# Fitting a nanobody to the helices of a TadE-like protein

How does a binder grip a surface where many side chains are too small to hold? This site, on a TadE-like domain-containing protein from Polymorphobacter multimanifer, is mostly helical. Alanines and glycines lie among larger greasy residues, with a few charged and polar groups nearby.

The target sequence: MMLFLTGTIQYGFMMFTYNSMLTAARAGARFAALGGANNAAVTTMVQGLLPGWVAPGDIEVTSSVVNGNQVRVNVTIPASASTVLRFGPMPETLRADVVMLQES

The starting nanobody: QVQLQESGGGLVQPGGSLRLSCAASGSIFSISINGWYRQAPGKQRELVAAINSNGLTFYADSVKGRFTISRDNAKNTVYLQMNSLKPEDTAVYYCTAFSQNEGINYWGQGTQVTVSS

Structure prediction before any mutation:
């Protein structure tokens, strides 16, 4: 009984964290698509949109222009950073990757 | 739909201060990032400052220590306090907002800031 509850809590944290990463990556991509922002600006904005249990040092954010007119934002964390409980199997990393057209 | 209205621009002497305001109205519940950009004549638009929904801020190197971005959630207004102004700060300043639910960036109309002796 306790193992089932602990596992449910772990995956709940991981799923919430992953959804937050997608939301943050979309926000970061739209911010970067405006132009004039460097990778440090995008990283700062994205880091603040992740849950408080994800340590800033665990958050890797990259922002780049691809295909000449698209902005790509990638947010990566160790999966262990996505939860306060480490009970069951989890992947090595969680990754959110978003591409958007650059705004003129 | 989100509407942004800038105010507070004007003419100021070097070393002076101005406070820009950006009032947001409409479907504002999902705004996650606010920013201030500026564009001087003949130059590219540049990010000046940004603030996210958790209050984390970013500043361009050229304005660090002089400019402060803040947000008043009760008034749905974002401010840019500009201190120790220099002639090179002369530009049209634009506020921006990213709406999470709509996936759209919004822009204000711009306000002119002129720093001249």
């Amino acid at each position: 009984m306790m193992l089932f509850l602990t596992g449910t809590i772990q995956y709940g944290f991981m799923m919430f964290t992953y959804n937050s990463m997608l939301t943050a990556a979309r926000a970061g991509a739209r911010f970067a698509a405006l132009g004039g922002a460097n990778n440090a600006a995008v990283t700062t904005m994205v880091q603040g949109l992740l849950p408080g249990w994800v340590a800033p040092g665990d958050i890797e954010v990259t922002s780049s222009v691809v295909n000449g007119n698209q902005v790509r934002v990638n947010v990566t964390i160790p999966a262990s950073a996505s939860t306060v409980l480490r009970f069951g199997p989890m992947p090595e990393t969680l990754r959110a990757d978003v591409v958007m057209l650059q705004e003129s | 739909q989100v509407q942004l209205q800038e105010s507070g621009g004007g003419l100021v002497q070097p070393g002076g201060s101005l406070r820009l305001s950006c009032a947001a109205s409409g479907s504002i519940f999902s705004i996650s990032i606010n920013g201030w950009y500026r564009q001087a004549p003949g130059k590219q638009r540049e990010l000046v400052a940004a603030i996210n929904s958790n209050g984390l801020t970013f500043y361009a190197d050229s304005v660090k220590g002089r400019f402060t971005i803040s947000r008043d959630n009760a008034k749905n207004t974002v401010y840019l306090q500009m201190n120790s102004l220099k002639p090179e700060d002369t530009a049209v300043y634009y506020c921006t907002a990213f709406s999470q639910n709509e996936g759209i960036n919004y822009w204000g109309q711009g306000t002119q800031v002129t720093v001249s002796s």

Numbering runs sequentially along each chain rather than following an antibody scheme. All structures and outcomes here come from computation, not experiment. Each variant is built on the running best and compared with it.

## The three CDR loops against the helices

Suppose I33M/G103Y is introduced: what happens to binding? The binder's Ile33, in CDR1, rests on target Ala27, Phe31 and Met45, while the backbone of its CDR3 Gly103 hydrogen-bonds to target Arg30. Probably little changes. The pose shifts, Met33 trades Ala27 for Thr44, and Tyr103 lies against Arg26, Ala27 and Arg30 without the hydrogen bond. Gains and losses may cancel, and the starting design stays.

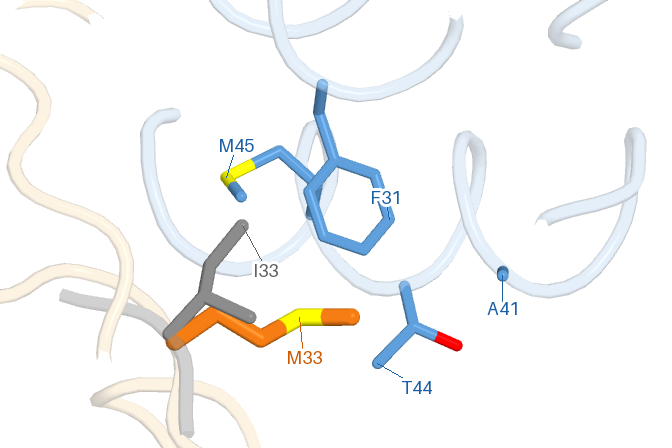
I33M near target Phe31, Thr44 and Met45, with the old binder laid onto the new pose: old side chain gray, new one orange, target residues blue. The close-ups each come from a single predicted structure, whose polar contacts are dashed; only those that persist from model to model count as bonds in the text.

Is there any binding penalty from F58W, which enlarges a CDR2 ring lying on target Ala40 and Ala41? None is predicted, and no bonus either. Trp58 keeps only Ala41, and the binder's Gln100 loses its hydrogen bond to target Thr23. The larger ring seems tolerated, but is not adopted here.

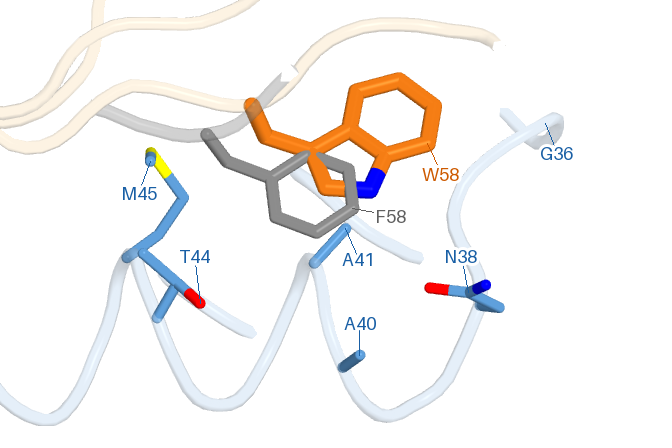
F58W beside target Ala40, Ala41 and Thr44.

Does F58W/G103P enhance binding, changing both that ring and the glycine bonded to target Arg30? Yes, in the model, and it becomes the running best. Trp58 sits on Ala41, and Pro103 only grazes Arg30. The binder's Ser99 now supplies a backbone hydrogen bond to Arg30, and its Phe98 gains target Phe31 and Leu34. Since F58W alone is neutral, proline probably helps by restraining CDR3, perhaps in concert with the tryptophan.

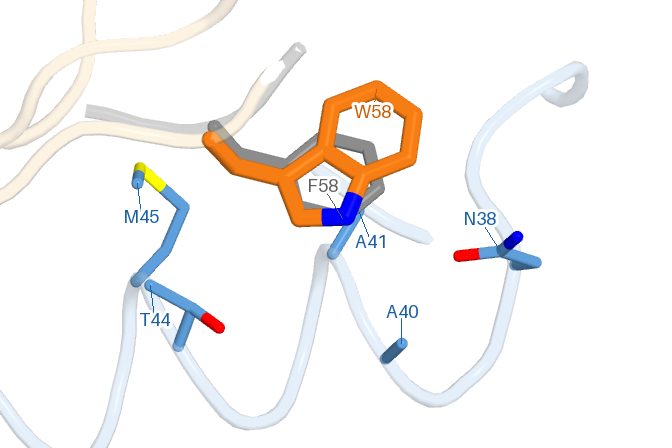
F58W with target Ala40, Ala41 and Thr44.

What if S99L replaces the CDR3 serine whose backbone now bonds to target Arg30? Predicted binding hardly moves. Leu99 makes the same bond, as one might expect of a main-chain interaction, although the binder's Asn105 loses its own bond to Arg30. Serine stays.

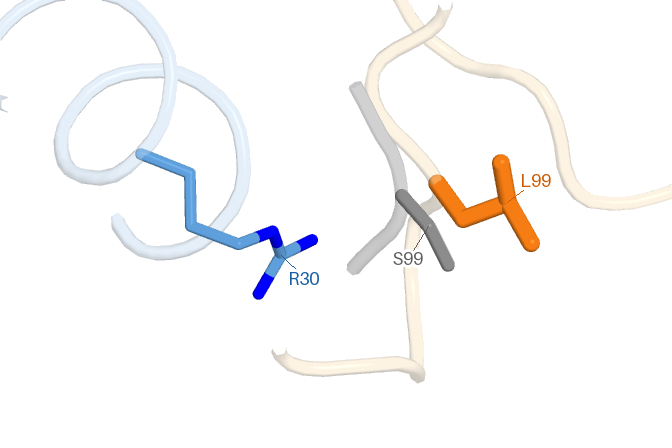
S99L next to target Arg30.

## Around target Phe31, Met45 and Gly48

Does I33V carry a penalty, given that the binder's Ile33 touches target Ala27, Phe31 and Met45? Yes, binding is predicted to weaken. No reliable pose emerges, so the new contacts are unknown. Valine is one carbon shorter and may not reach far enough into this hydrophobic patch.

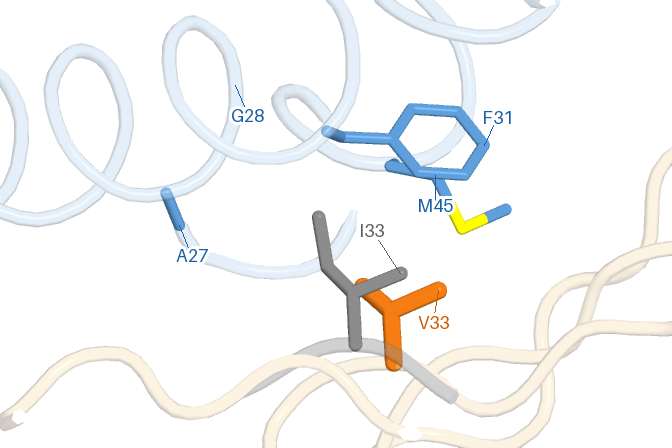
I33V facing target Ala27, Phe31 and Met45.

Does N52M/N54T strengthen binding? These CDR2 asparagines hydrogen-bond to the target backbone, Asn52 at Met45 and Asn54 at Gly48, and Asn52 also touches Gly48 and Leu49. Yes, the prediction improves, and both substitutions are carried forward. Met52 gives up its hydrogen bond but spreads across Thr44, Met45, Gly48 and Leu49, while Thr54 preserves the bond to Gly48. A flexible, greasy chain plausibly suits this shallow surface, though the pair must share the credit.

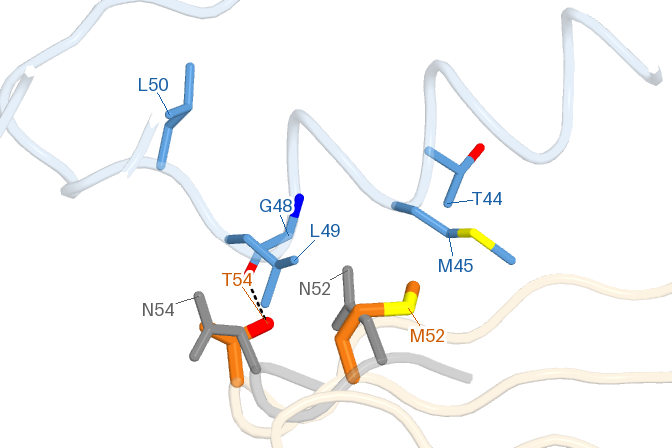
N52M/N54T along target Thr44, Met45, Gly48 and Leu49.

Suppose G35L adds a side chain where the binder's CDR1 glycine just brushes target Phe31. How does binding respond? It probably weakens sharply. The model finds no convincing complex, perhaps because leucine fills space that the target's ring needs.

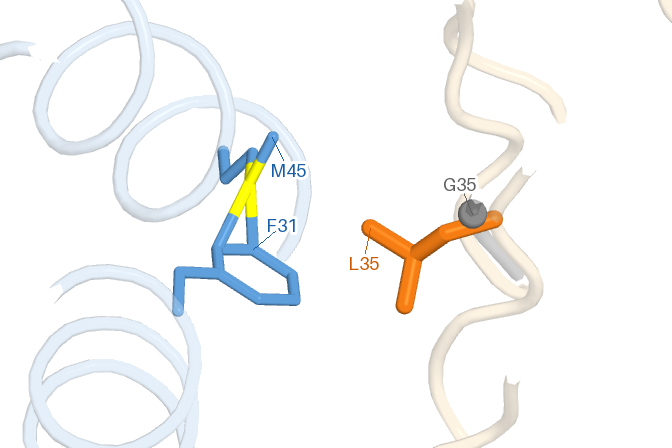
G35L near target Phe31 and Met45.

Is there a cost to S53A, at a CDR2 serine that only skims target Leu49? None is expected, nor any gain. Ala53 makes no lasting contact with the target, suggesting that the hydroxyl contributes little. The running best keeps its serine.

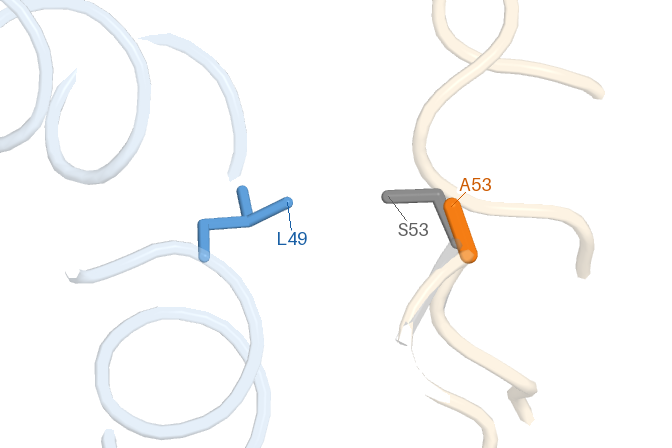
S53A beside target Leu49.

## The binder's positions 58, 98 and 50

Does W58V/F98Y enhance binding? In the running best, Trp58 covers target Ala41 and Thr44, and Phe98 in CDR3 meets Arg26, Ala27, Arg30 and Phe31. No, predicted binding falls steeply. There is no trustworthy pose to inspect, and this variant alone cannot separate the loss of one ring from the hydroxyl added to the other.

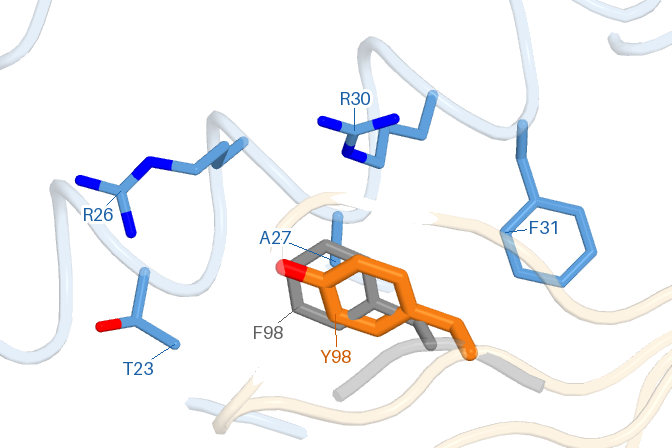
F98Y near target Arg26, Ala27, Arg30 and Phe31.

What happens if A50D replaces a CDR2 alanine that lightly touches target Met45? Binding likely becomes much weaker. The complex cannot be modelled with confidence. A carboxylate beside Met45 and Phe31 would probably shed water without finding a compensating partner.

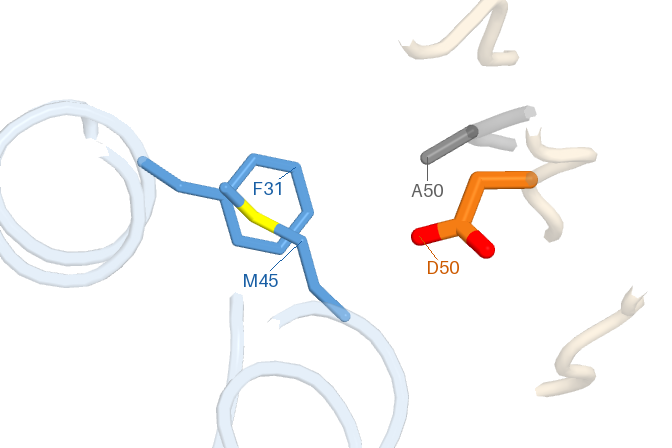
A50D opposite target Phe31 and Met45.

Any penalty from F98Y alone, on the binder ring that meets target Arg26, Ala27, Arg30 and Phe31? None: the model gives it a bonus, and it joins the running best. Tyr98 retains Ala27, Arg30 and Phe31 but forms no new hydrogen bond with the target, so the contacts do not explain the gain. The result does point to W58V as the likely problem in the earlier pair.

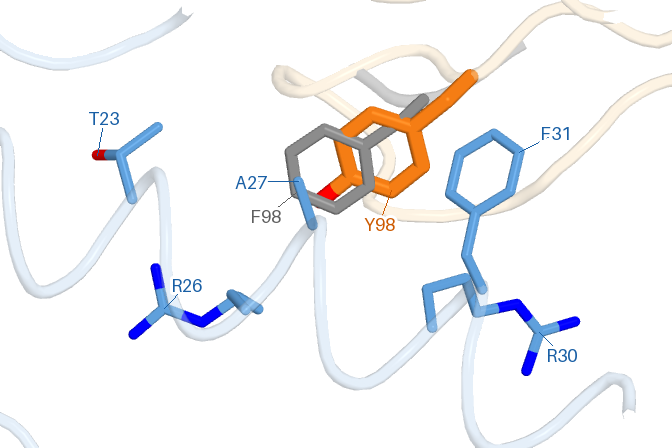
F98Y among target Thr23, Ala27, Arg30 and Phe31.

Does L56P/Y98K improve binding? The binder's Leu56, in CDR2, lies along target Thr44, Gln47 and Gly48, and Tyr98 sits on Ala27, Arg30 and Phe31. No, the prediction is far poorer, with no settled pose. Proline could distort CDR2, and lysine swaps a ring for a positive charge near Arg30. Either or both may be responsible.

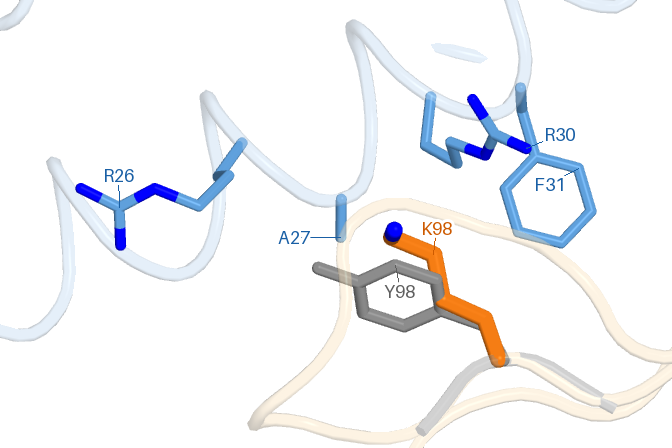
Y98K near target Ala27, Arg30 and Phe31, with the variant laid onto the earlier design's pose.

Suppose W58K replaces the binder's tryptophan, which now spans target Ala40, Ala41 and Thr44. What follows? Binding is expected to drop heavily, and the model cannot place the binder reliably. These small residues probably favor a broad, flat cover, which a thin, charged lysine cannot supply.

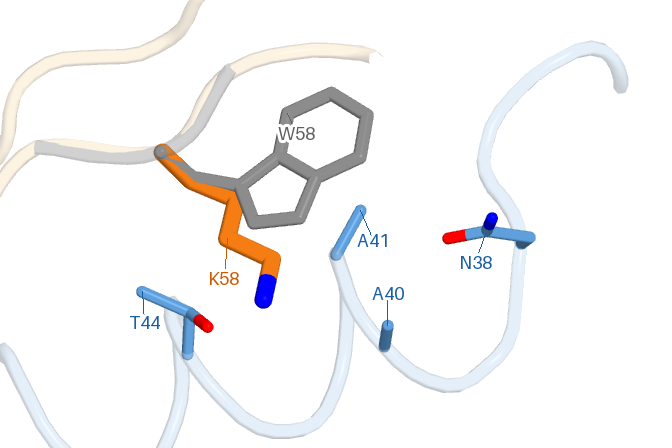
W58K by target Ala40, Ala41 and Thr44, overlaid on the earlier design's pose.

## CDR2 and the hydrophobic patch beside it

Is there a penalty for M52S/W58Y? The binder's Met52 covers target Thr44, Met45, Gly48 and Leu49, and Trp58 covers Ala40, Ala41 and Thr44. Yes, a large one is predicted. Ser52 reaches only Met45 and Gly48, while Tyr58 keeps both alanines and hydrogen-bonds to Asn38. Neither touches Thr44, and the salt bridge from binder Arg45 to target Glu103 disappears. One new hydrogen bond apparently cannot repay these losses, though the blame cannot be divided.

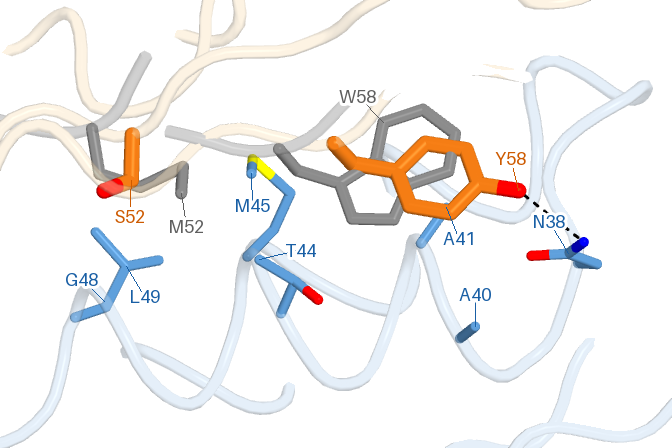
M52S/W58Y with target Asn38, Ala40, Ala41, Met45 and Gly48.

Does I33S/S53R enhance binding, when the binder's Ile33 now contacts target Phe31, Met45 and Leu49, and Ser53 is at the edge of Leu49? No, computed binding is greatly reduced, and no dependable pose appears. Serine would leave the greasy patch poorly covered, consistent with the valine result, but a bulky, charged arginine may also contribute.

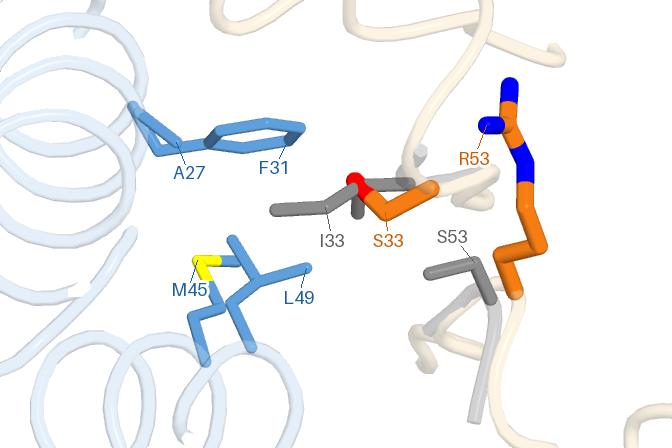
I33S/S53R near target Phe31, Met45 and Leu49, superimposed on the earlier design's pose.

What if M52F puts a ring where the binder's methionine follows target Thr44, Met45, Gly48 and Leu49? Binding probably suffers badly, and the model offers no credible arrangement. Both side chains are hydrophobic, so shape is the likelier issue: a rigid ring may not fit where methionine or the smaller asparagine can.

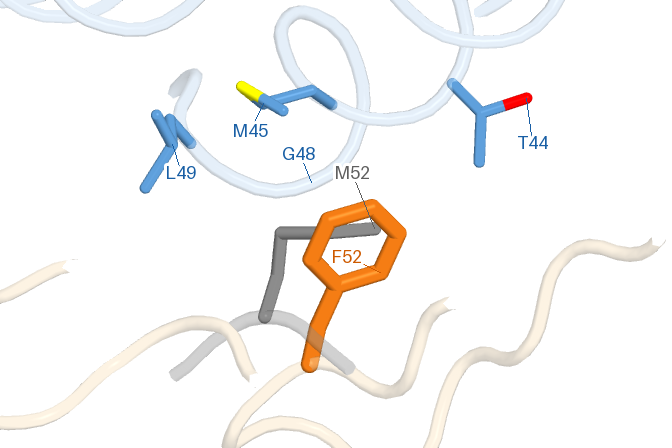
M52F against target Thr44, Met45, Gly48 and Leu49.

Does I33L/Y98G cost anything? The binder's Ile33 touches target Phe31, Met45 and Leu49, and Tyr98 touches Ala27, Arg30 and Phe31. Yes, the predicted loss is severe. Leu33 keeps Phe31 and Met45, Gly98 scarcely reaches Phe31, and the salt bridge to target Glu103 is lost. Removing the ring seems the greater disruption, although leucine is never tested alone.

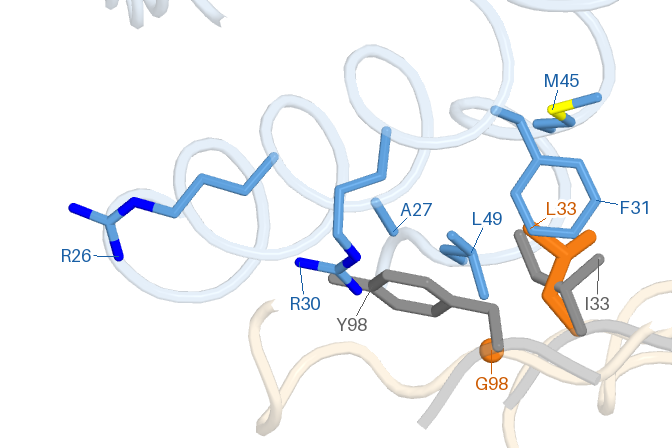
I33L/Y98G with target Ala27, Arg30, Phe31, Met45 and Leu49.

## What this target wants

The best design overall carries N52M/N54T/F58W/F98Y/G103P. Its modelled interface is confident, and it is predicted to bind far better than the starting nanobody.

Its sequence: QVQLQESGGGLVQPGGSLRLSCAASGSIFSISINGWYRQAPGKQRELVAAIMSTGLTWYADSVKGRFTISRDNAKNTVYLQMNSLKPEDTAVYYCTAYSQNEPINYWGQGTQVTVSS

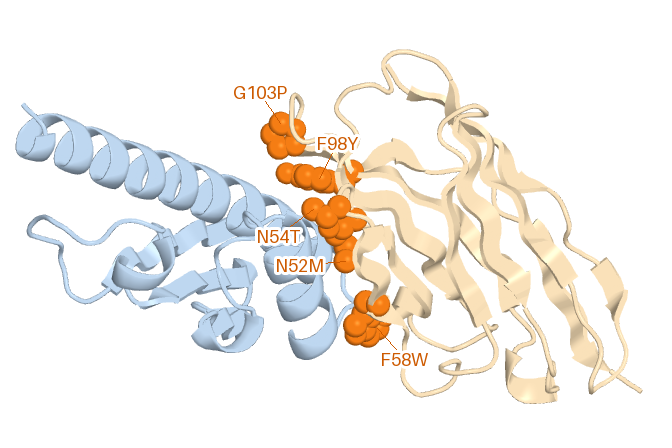
The final complex, with the target pale blue, the binder pale orange and side chains that differ from the start as orange spheres.

The predictions favor a hydrophobic center flanked by two aromatic rings. On the binder, Ile33 covers target Phe31, Met45 and Leu49, while flexible Met52 and neighboring Leu56 lie along the helix around Thr44 and Gly48. Position 58 suits a broad ring such as tryptophan over Ala40 and Ala41, and position 98 prefers tyrosine to phenylalanine against Ala27, Arg30 and Phe31.

Around these, the favored design has a small hydrogen-bonding side chain at 54 and proline at 103. Its framework contributes too: Tyr37 meets target Phe31, Trp107 meets Leu34, Leu47 bonds to Gly36 through the backbone, and Arg45 pairs with Glu103. Alanine at binder position 53 and leucine at 99 make little predicted difference.

The models argue against bulk at binder position 35, charge at 50 or 58, a shorter side chain at 33 and a rigid ring at 52. Removing the ring at 98 or placing proline at 56 also looks risky, though that evidence comes only from paired substitutions.